# Editing a nanobody against a YdhG-like protein

The target was a bacterial YdhG-like domain-containing protein.

Target sequence: MTSSPLPDIVVPAYDKYPAAIREKLLNLREMILDTAASIPAVGPIEEALKWGQPSFLTAKSKSGTTIRIDQVRENQGQYALYVHCQTNLLDQFRELYPTEFTYSGNRAILFNEKDNLATHALQHCISLALTYHLKKKQL

Starting nanobody, numbered sequentially along the chain: QVQLVESGGALVQPGGSLRLSCAASGFTGFILIDRWYRQAPGKEREWVAGMLNVIDETSYEDSVKGRFTISRDDARNTVYLQMNSLKPEDTAVYYCNVKSFREYWGQGTQVTVSS

Co-folded model of the target and the binder:
Amino acid sequence: MTSSPLPDIVVPAYDKYPAAIREKLLNLREMILDTAASIPAVGPIEEALKWGQPSFLTAKSKSGTTIRIDQVRENQGQYALYVHCQTNLLDQFRELYPTEFTYSGNRAILFNEKDNLATHALQHCISLALTYHLKKKQL
Amino acid sequence: QVQLVESGGALVQPGGSLRLSCAASGFTGFILIDRWYRQAPGKEREWVAGMLNVIDETSYEDSVKGRFTISRDDARNTVYLQMNSLKPEDTAVYYCNVKSFREYWGQGTQVTVSS
């Protein structure tokens, strides 16, 4: 059961997506929220729109960097998860999962609505973004 | 089907050591959190130790700090609990708990610390 209600501020963005894409983006949303809930140091997630895109912020904890999701309007059936371009996250994702995802530049993982998600790999990538500022040097 | 199988529970004298194992089968991919819980007779299940694998951070319940160590062997998909300086109050059924996309529990292994 999808149990996390959409905040009013993001509803208009989701309402404008084609139905199939909306369903996929809502699945991504639930995965991001569930991953955050599994990590106490992440704390509550603030959902907002950034450039019209549903965005997920660690505003209270400041544990991670912002995740954004959106459709890719240039390619029907394509959607994406975005991270901040000034992080090294996509380099990390490519090293960990060179064949599981299609990447674009230094900020995007690209998905096709017809493909199955590599769910465990994606959860790992989300957890890296949500904890981006928590990693400590090990002695 | 994902299964978690604990092993290593035994009867041991106070001051002894045991190493518990929790092998995951039917599972592939990244494990976000490994945890150990225990439940003594007549008590609620309590958290003992945890490992947040994304940042390699371990944590322990106060009464086991310095005596217990959680660790993971990724090649064998197995998490361990090394228990040293065991005390009678450590007597319990020990459960492993794994969080990935979903949360999984083992069936438990009995540890008894008695003369």
């Amino acid at each position: 059961m999808t149990s996390s209600p959409l905040p009013d501020i993001v509803v208009p963005a989701y309402d404008k997506y084609p139905a199939a894409i909306r369903e996929k983006l809502l699945n991504l949303r639930e995965m991001i929220l569930d991953t955050a809930a599994s990590i106490p140091a992440v704390g509550p997630i603030e959902e907002a729109l950034k450039w019209g895109q549903p965005s997920f912020l660690t505003a209270k904890s400041k544990s991670g960097t912002t995740i954004r999701i959106d459709q890719v309007r240039e390619n029907q059936g394509q959607y994406a998860l975005y991270v901040h371009c000034q992080t090294n996250l996509l380099d990390q994702f490519r090293e960990l999962y060179p064949t599981e995802f299609t990447y674009s530049g230094n900020r995007a993982i690209l998905f096709n609505e017809k493909d199955n998600l590599a769910t465990h790999a994606l959860q790992h990538c989300i957890s890296l973004a949500l904890t981006y500022h928590l990693k400590k040097k090990q002695l | 089907q994902v299964q978690l199988v604990e092993s290593g529970g035994a009867l041991v004298q106070p001051g002894g050591s045991l190493r518990l194992s929790c092998a995951a089968s039917g599972f592939t991919g990244f494990i976000l959190i490994d945890r150990w819980y225990r439940q003594a007779p007549g008590k609620e299940r309590e958290w003992v130790a945890g490992m947040l694998n994304v940042i390699d951070e371990t944590s322990y319940e106060d009464s086991v700090k310095g005596r217990f160590t959680i660790s993971r062997d990724d090649a064998r998909n197995t998490v361990y609990l090394q228990m040293n300086s065991l005390k009678p109050e450590d007597t319990a059924v020990y459960y492993c708990n794994v969080k990935s996309f979903r949360e999984y529990w083992g069936q438990g292994t009995q540890v008894t610390v008695s003369s």

Nothing was measured in a lab, so every structure and outcome here is a computer prediction.

## 1. Positions 30 and 101

The first variant changed F to V at position 30 and F to Q at position 101 of the nanobody. Predicted affinity decreased sharply. F30, in CDR1, had rested against the target's H124, while F101, in CDR3, had touched target T119 and made a backbone hydrogen bond to Q123. With both rings gone, the nanobody could not be placed reliably, perhaps because it had lost nonpolar surface against this helix.

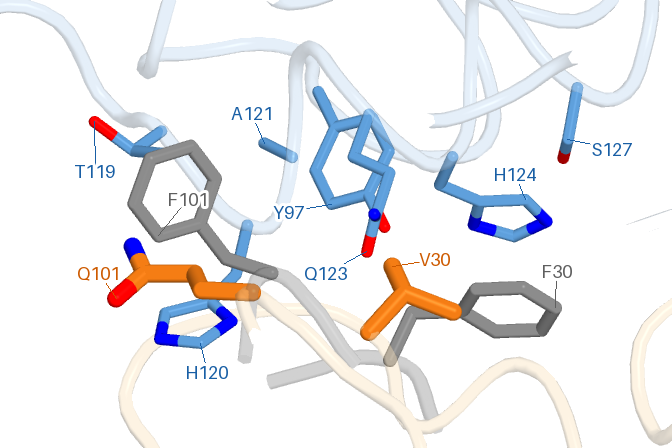
F to V at 30 and F to Q at 101, overlaid on the parent's pose near target T119, Q123 and H124, with old side chains gray, new ones orange and target residues blue. Each close-up shows one of several predicted models, with close polar atoms joined by dashes; a bond that most other predictions lack is treated as absent in the text.

## 2. Positions 29 and 30

Changing G to S at position 29 and F to Y at position 30 weakened the modelled interaction. G29 had only grazed the target's H120, and the variant's position was too uncertain to read new contacts. Tyrosine's hydroxyl may have fitted poorly beside target H124, or the loop may have needed glycine's flexibility.

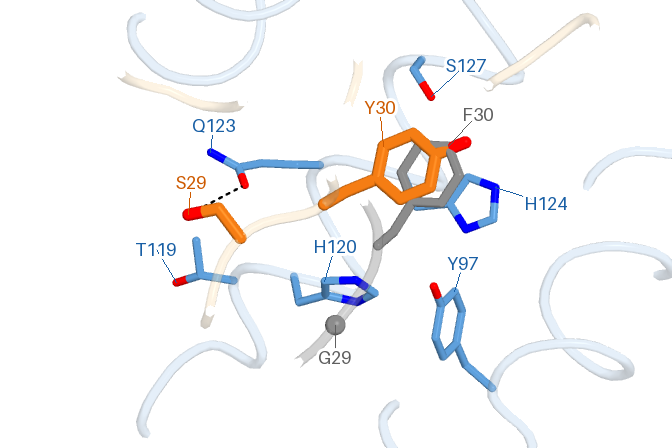
G to S at 29 and F to Y at 30, near target H120 and H124.

## 3. Positions 27 and 99

With F to Y at position 27 and K to I at position 99, predicted affinity fell steeply. F27 had leaned on the target's H120, and K99 had formed a salt bridge with target D34 while touching S38. No dependable binding mode emerged. Isoleucine cannot pair with aspartate, making the lost charge a plausible cause.

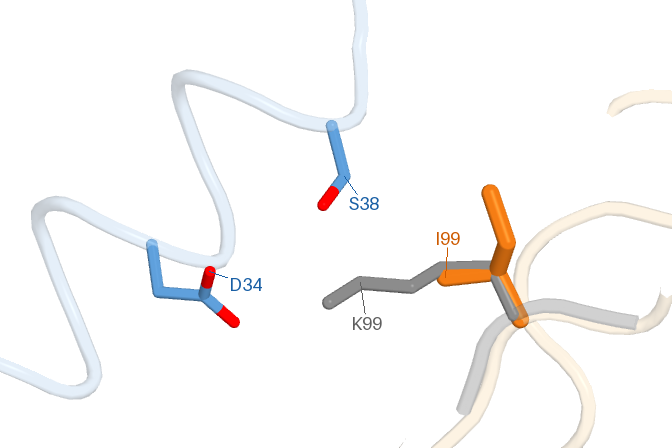
K to I at 99, overlaid on the parent's pose beside target D34 and S38.

## 4. Positions 28 and 30

Next came T to L at position 28 and F to L at position 30. The modelled interaction became much weaker, with no settled arrangement. T28 had scarcely reached the target's H120, so suspicion fell more on position 30, where leucine lacked a flat ring to lay against target H124.

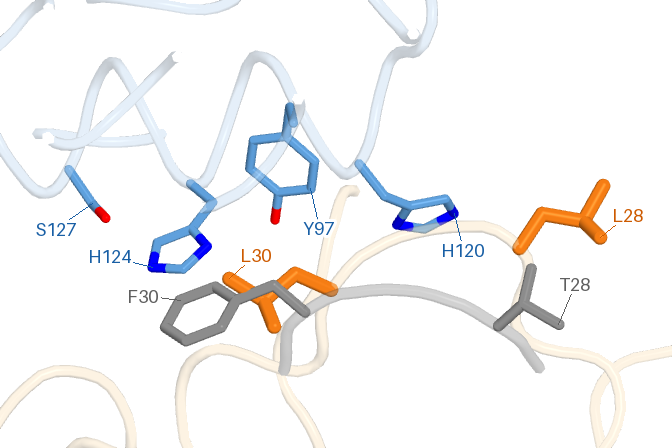
T to L at 28 and F to L at 30, overlaid on the parent's pose near target H120 and H124.

## 5. Positions 33 and 56

Predicted affinity decreased with I to Q at position 33 and D to N at position 56. I33 had sat against the target's S38, whereas D56, in CDR2, had no lasting partner. Glutamine's longer side chain may have suited S38 poorly, but the variant's placement was too doubtful to tell.

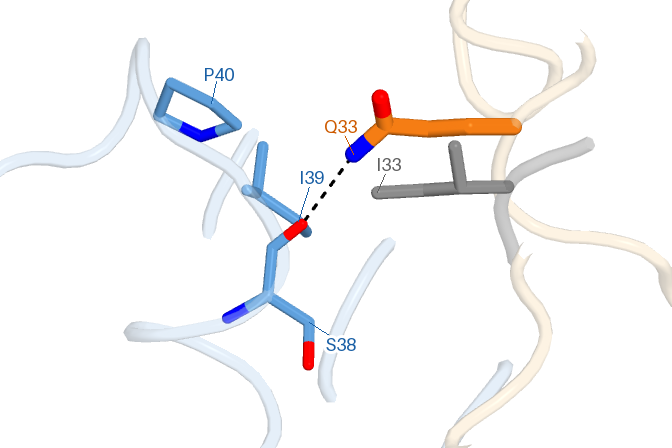
I to Q at 33, near target S38, I39 and P40.

## 6. Positions 29 and 99

G to S at position 29, together with K to R at position 99, made the modelled interaction far weaker and left its geometry unresolved. Arginine kept the positive charge, but its broader tip may not have fitted where lysine met the target's D34. The serine, present in an earlier weakened variant, could also have been responsible.

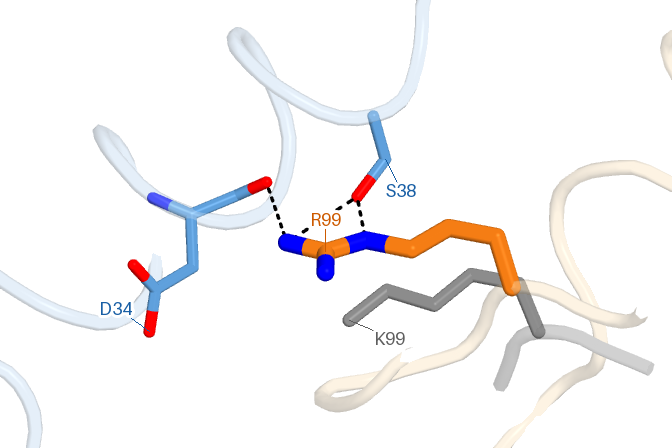
K to R at 99, beside target D34 and S38.

## 7. Positions 27 and 101

This variant combined F to Y at position 27 with F to V at position 101, and predicted affinity increased. Y27 stayed against the target's H120. V101 kept the T119 contact and the backbone hydrogen bond to Q123, and now also nestled against H120 and Q123. The nanobody's L32 reached Q123 too, suggesting that compact valine let the loops settle closer to the helix.

Both edits entered the parent sequence. Since Y27 was tolerated here, the isoleucine at 99 looked the likelier problem in variant 3.

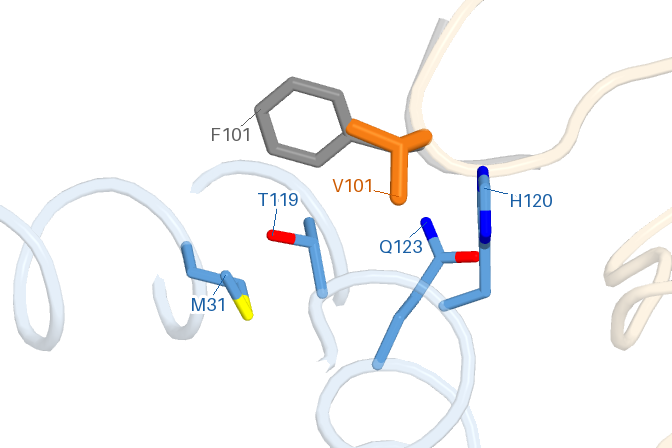
F to V at 101, among target T119, H120 and Q123.

## 8. Positions 29 and 54

After G to A at position 29 and V to Y at position 54, predicted affinity dropped substantially. V54 had fitted against the target's helical S127 and L128, where tyrosine may have been too bulky. No trustworthy complex was available to check this, and the loss of glycine near target H120 could have contributed.

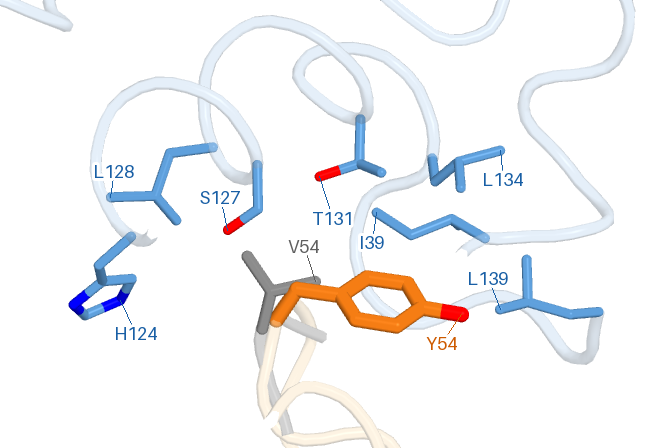
V to Y at 54, near target S127, L128 and T131.

## 9. Positions 32 and 52

The modelled interaction got much weaker with L to M at position 32 and L to G at position 52. Both leucines had pressed on the target's I39, and L32 had also met Q123. Glycine removed one side chain and methionine made the other more flexible, which might explain why the nanobody found no clear seat.

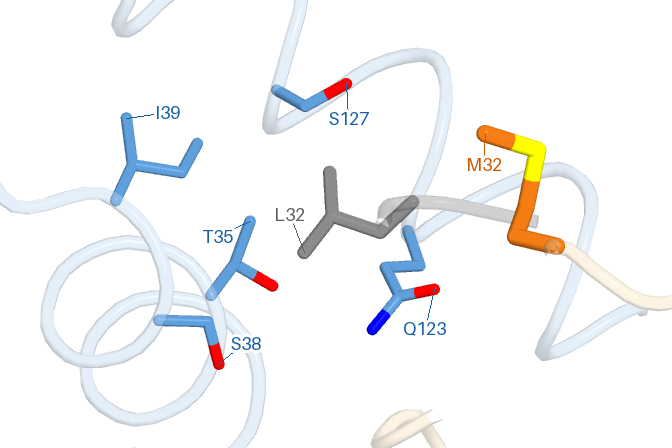
L to M at 32, overlaid on the parent's pose near target I39 and Q123.

## 10. Positions 33 and 54

Swapping I to T at position 33 and V to L at position 54 brought a large decrease in predicted affinity and an uncertain orientation. Threonine offered less nonpolar surface to the target's S38. Leucine, like tyrosine before it, was larger than valine and may have crowded target S127 and L128.

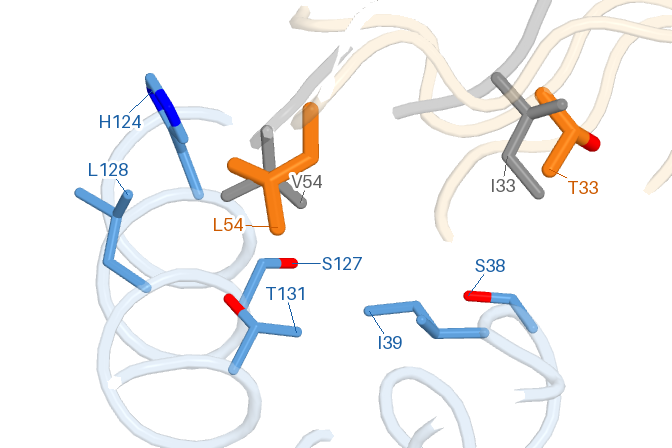
I to T at 33 and V to L at 54, near target S38, S127 and L128.

## 11. Positions 33 and 56

The edits I to N at position 33 and D to T at position 56 strengthened the modelled interaction. Where I33 had simply touched the target's S38, N33 made a hydrogen bond to its backbone. Asparagine may have had the right reach, with glutamine too long and threonine too short. T56 still had no regular partner, although removing the negative charge could have mattered. Both edits were kept in the parent sequence.

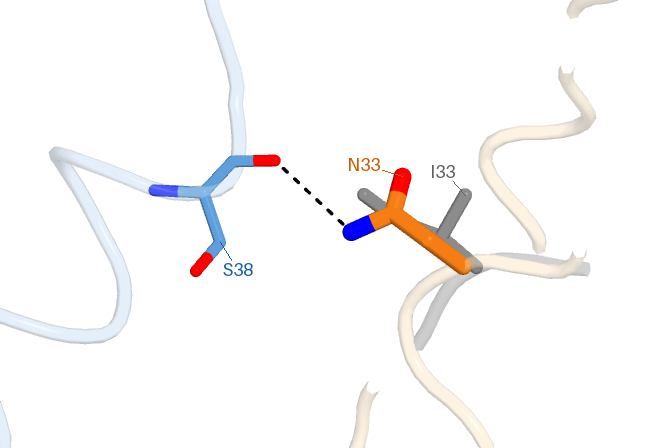
I to N at 33, beside target S38.

## 12. Positions 52 and 56

Predicted affinity rose with L to V at position 52 and T to L at position 56. V52 preserved the contact with the target's I39, while L56 gave a previously idle position a hydrophobic partner, target L139. The nanobody's L32 gained contacts with T35 and S38, and its I55 with T131, although K99 slipped off S38. The smaller valine may have allowed this resettling. The pair joined the parent sequence.

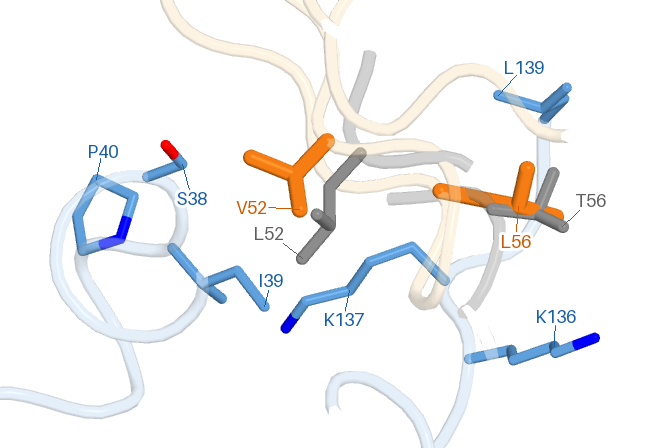
L to V at 52 and T to L at 56, near target I39 and L139.

## 13. Positions 30 and 56

F to L at position 30 and L to Y at position 56 left the modelled interaction far weaker, without a credible pose. The ring against the target's H124 was lost again, and tyrosine may have been a poor match for target L139.

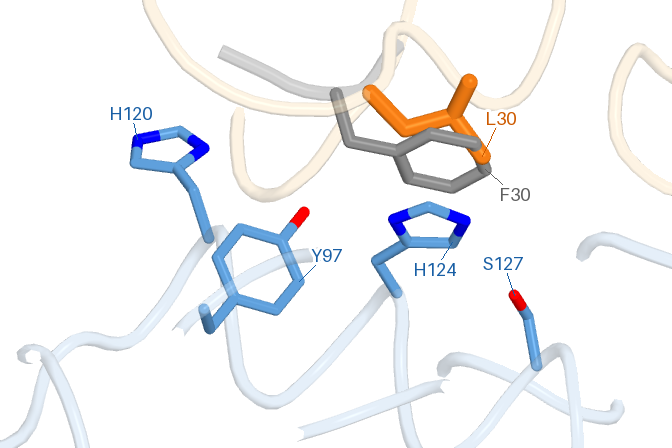
F to L at 30, near target H120, H124 and S127.

## 14. Positions 27 and 32

A steep decrease in predicted affinity followed Y to A at position 27 and L to Y at position 32. Alanine removed the ring that had met the target's H120. L32 had been tucked among target T35, S38, I39 and Q123, probably too snugly for tyrosine. Either edit could explain why the variant had no well-defined position.

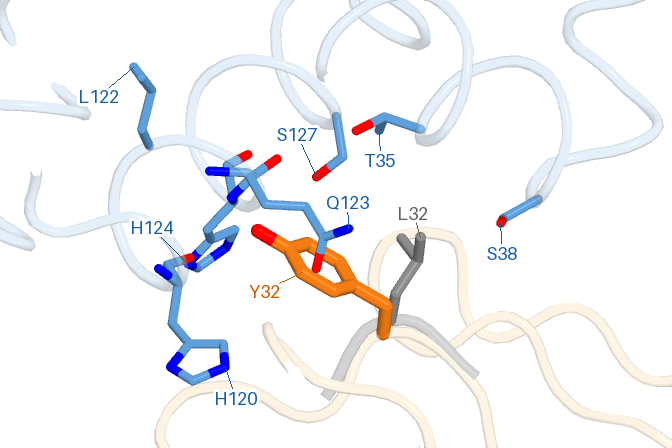
L to Y at 32, overlaid on the parent's pose near target T35, S38 and Q123.

## 15. Positions 56 and 100

With L to A at position 56 and S to P at position 100, the modelled interaction weakened. A56 lost the target's L139 and merely brushed K137. P100 kept serine's backbone hydrogen bond to target Q123 and added contact with H120, but neighboring V101 lost its own bond to Q123, possibly because proline constrained the loop. The parent sequence stayed unchanged.

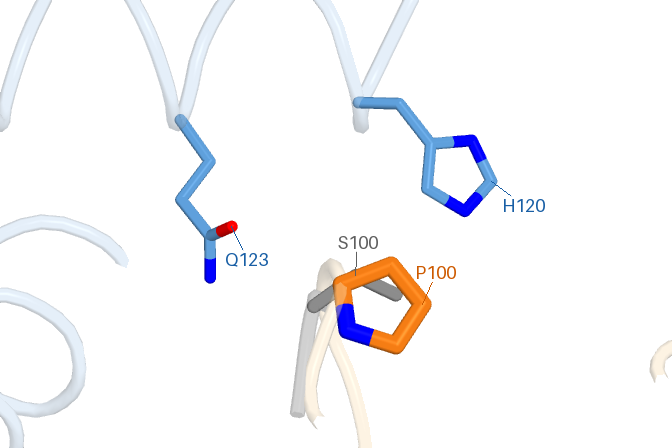
S to P at 100, beside target H120 and Q123.

## What this target wants from a binder

The best design was variant 12, carrying Y27, N33, V52, L56 and V101. It had a confidently modelled interface and far higher predicted affinity than the starting nanobody.

Final sequence: QVQLVESGGALVQPGGSLRLSCAASGYTGFILNDRWYRQAPGKEREWVAGMVNVILETSYEDSVKGRFTISRDDARNTVYLQMNSLKPEDTAVYYCNVKSVREYWGQGTQVTVSS

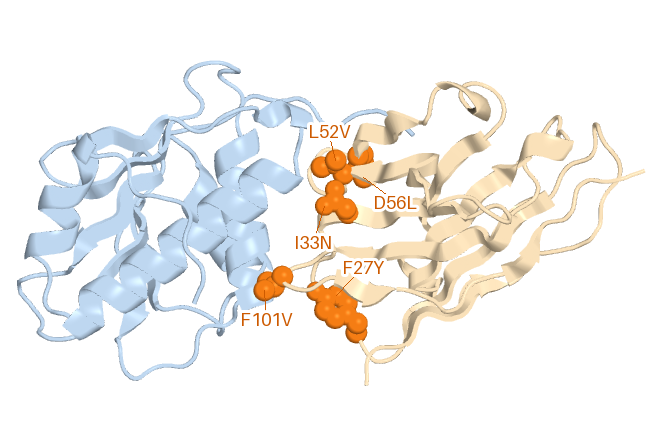
The final complex, with the target pale blue, the nanobody pale orange and side chains that differ from the start as orange spheres.

Because edits came in pairs, each preference is an inference. Along the target's T119 to H124 stretch, the predictions favored an aromatic ring at nanobody position 27, phenylalanine at 30 and compact valine at 101, with the backbones of 100 and 101 hydrogen bonding to Q123. On the other helix, they favored lysine at 99 for target D34 and asparagine at 33 for the backbone of S38.

Elsewhere they favored modest aliphatic side chains: L32 and V52 against target I39, V54 against S127 and L128, and L56 against L139. The nanobody's I55, never edited, lay on T131 and L134 and shared a backbone hydrogen bond with K137.

The predictions argued against replacing G29, F30 or K99, enlarging 32 or 54, and putting glycine at 52, alanine or tyrosine at 56, or proline at 100.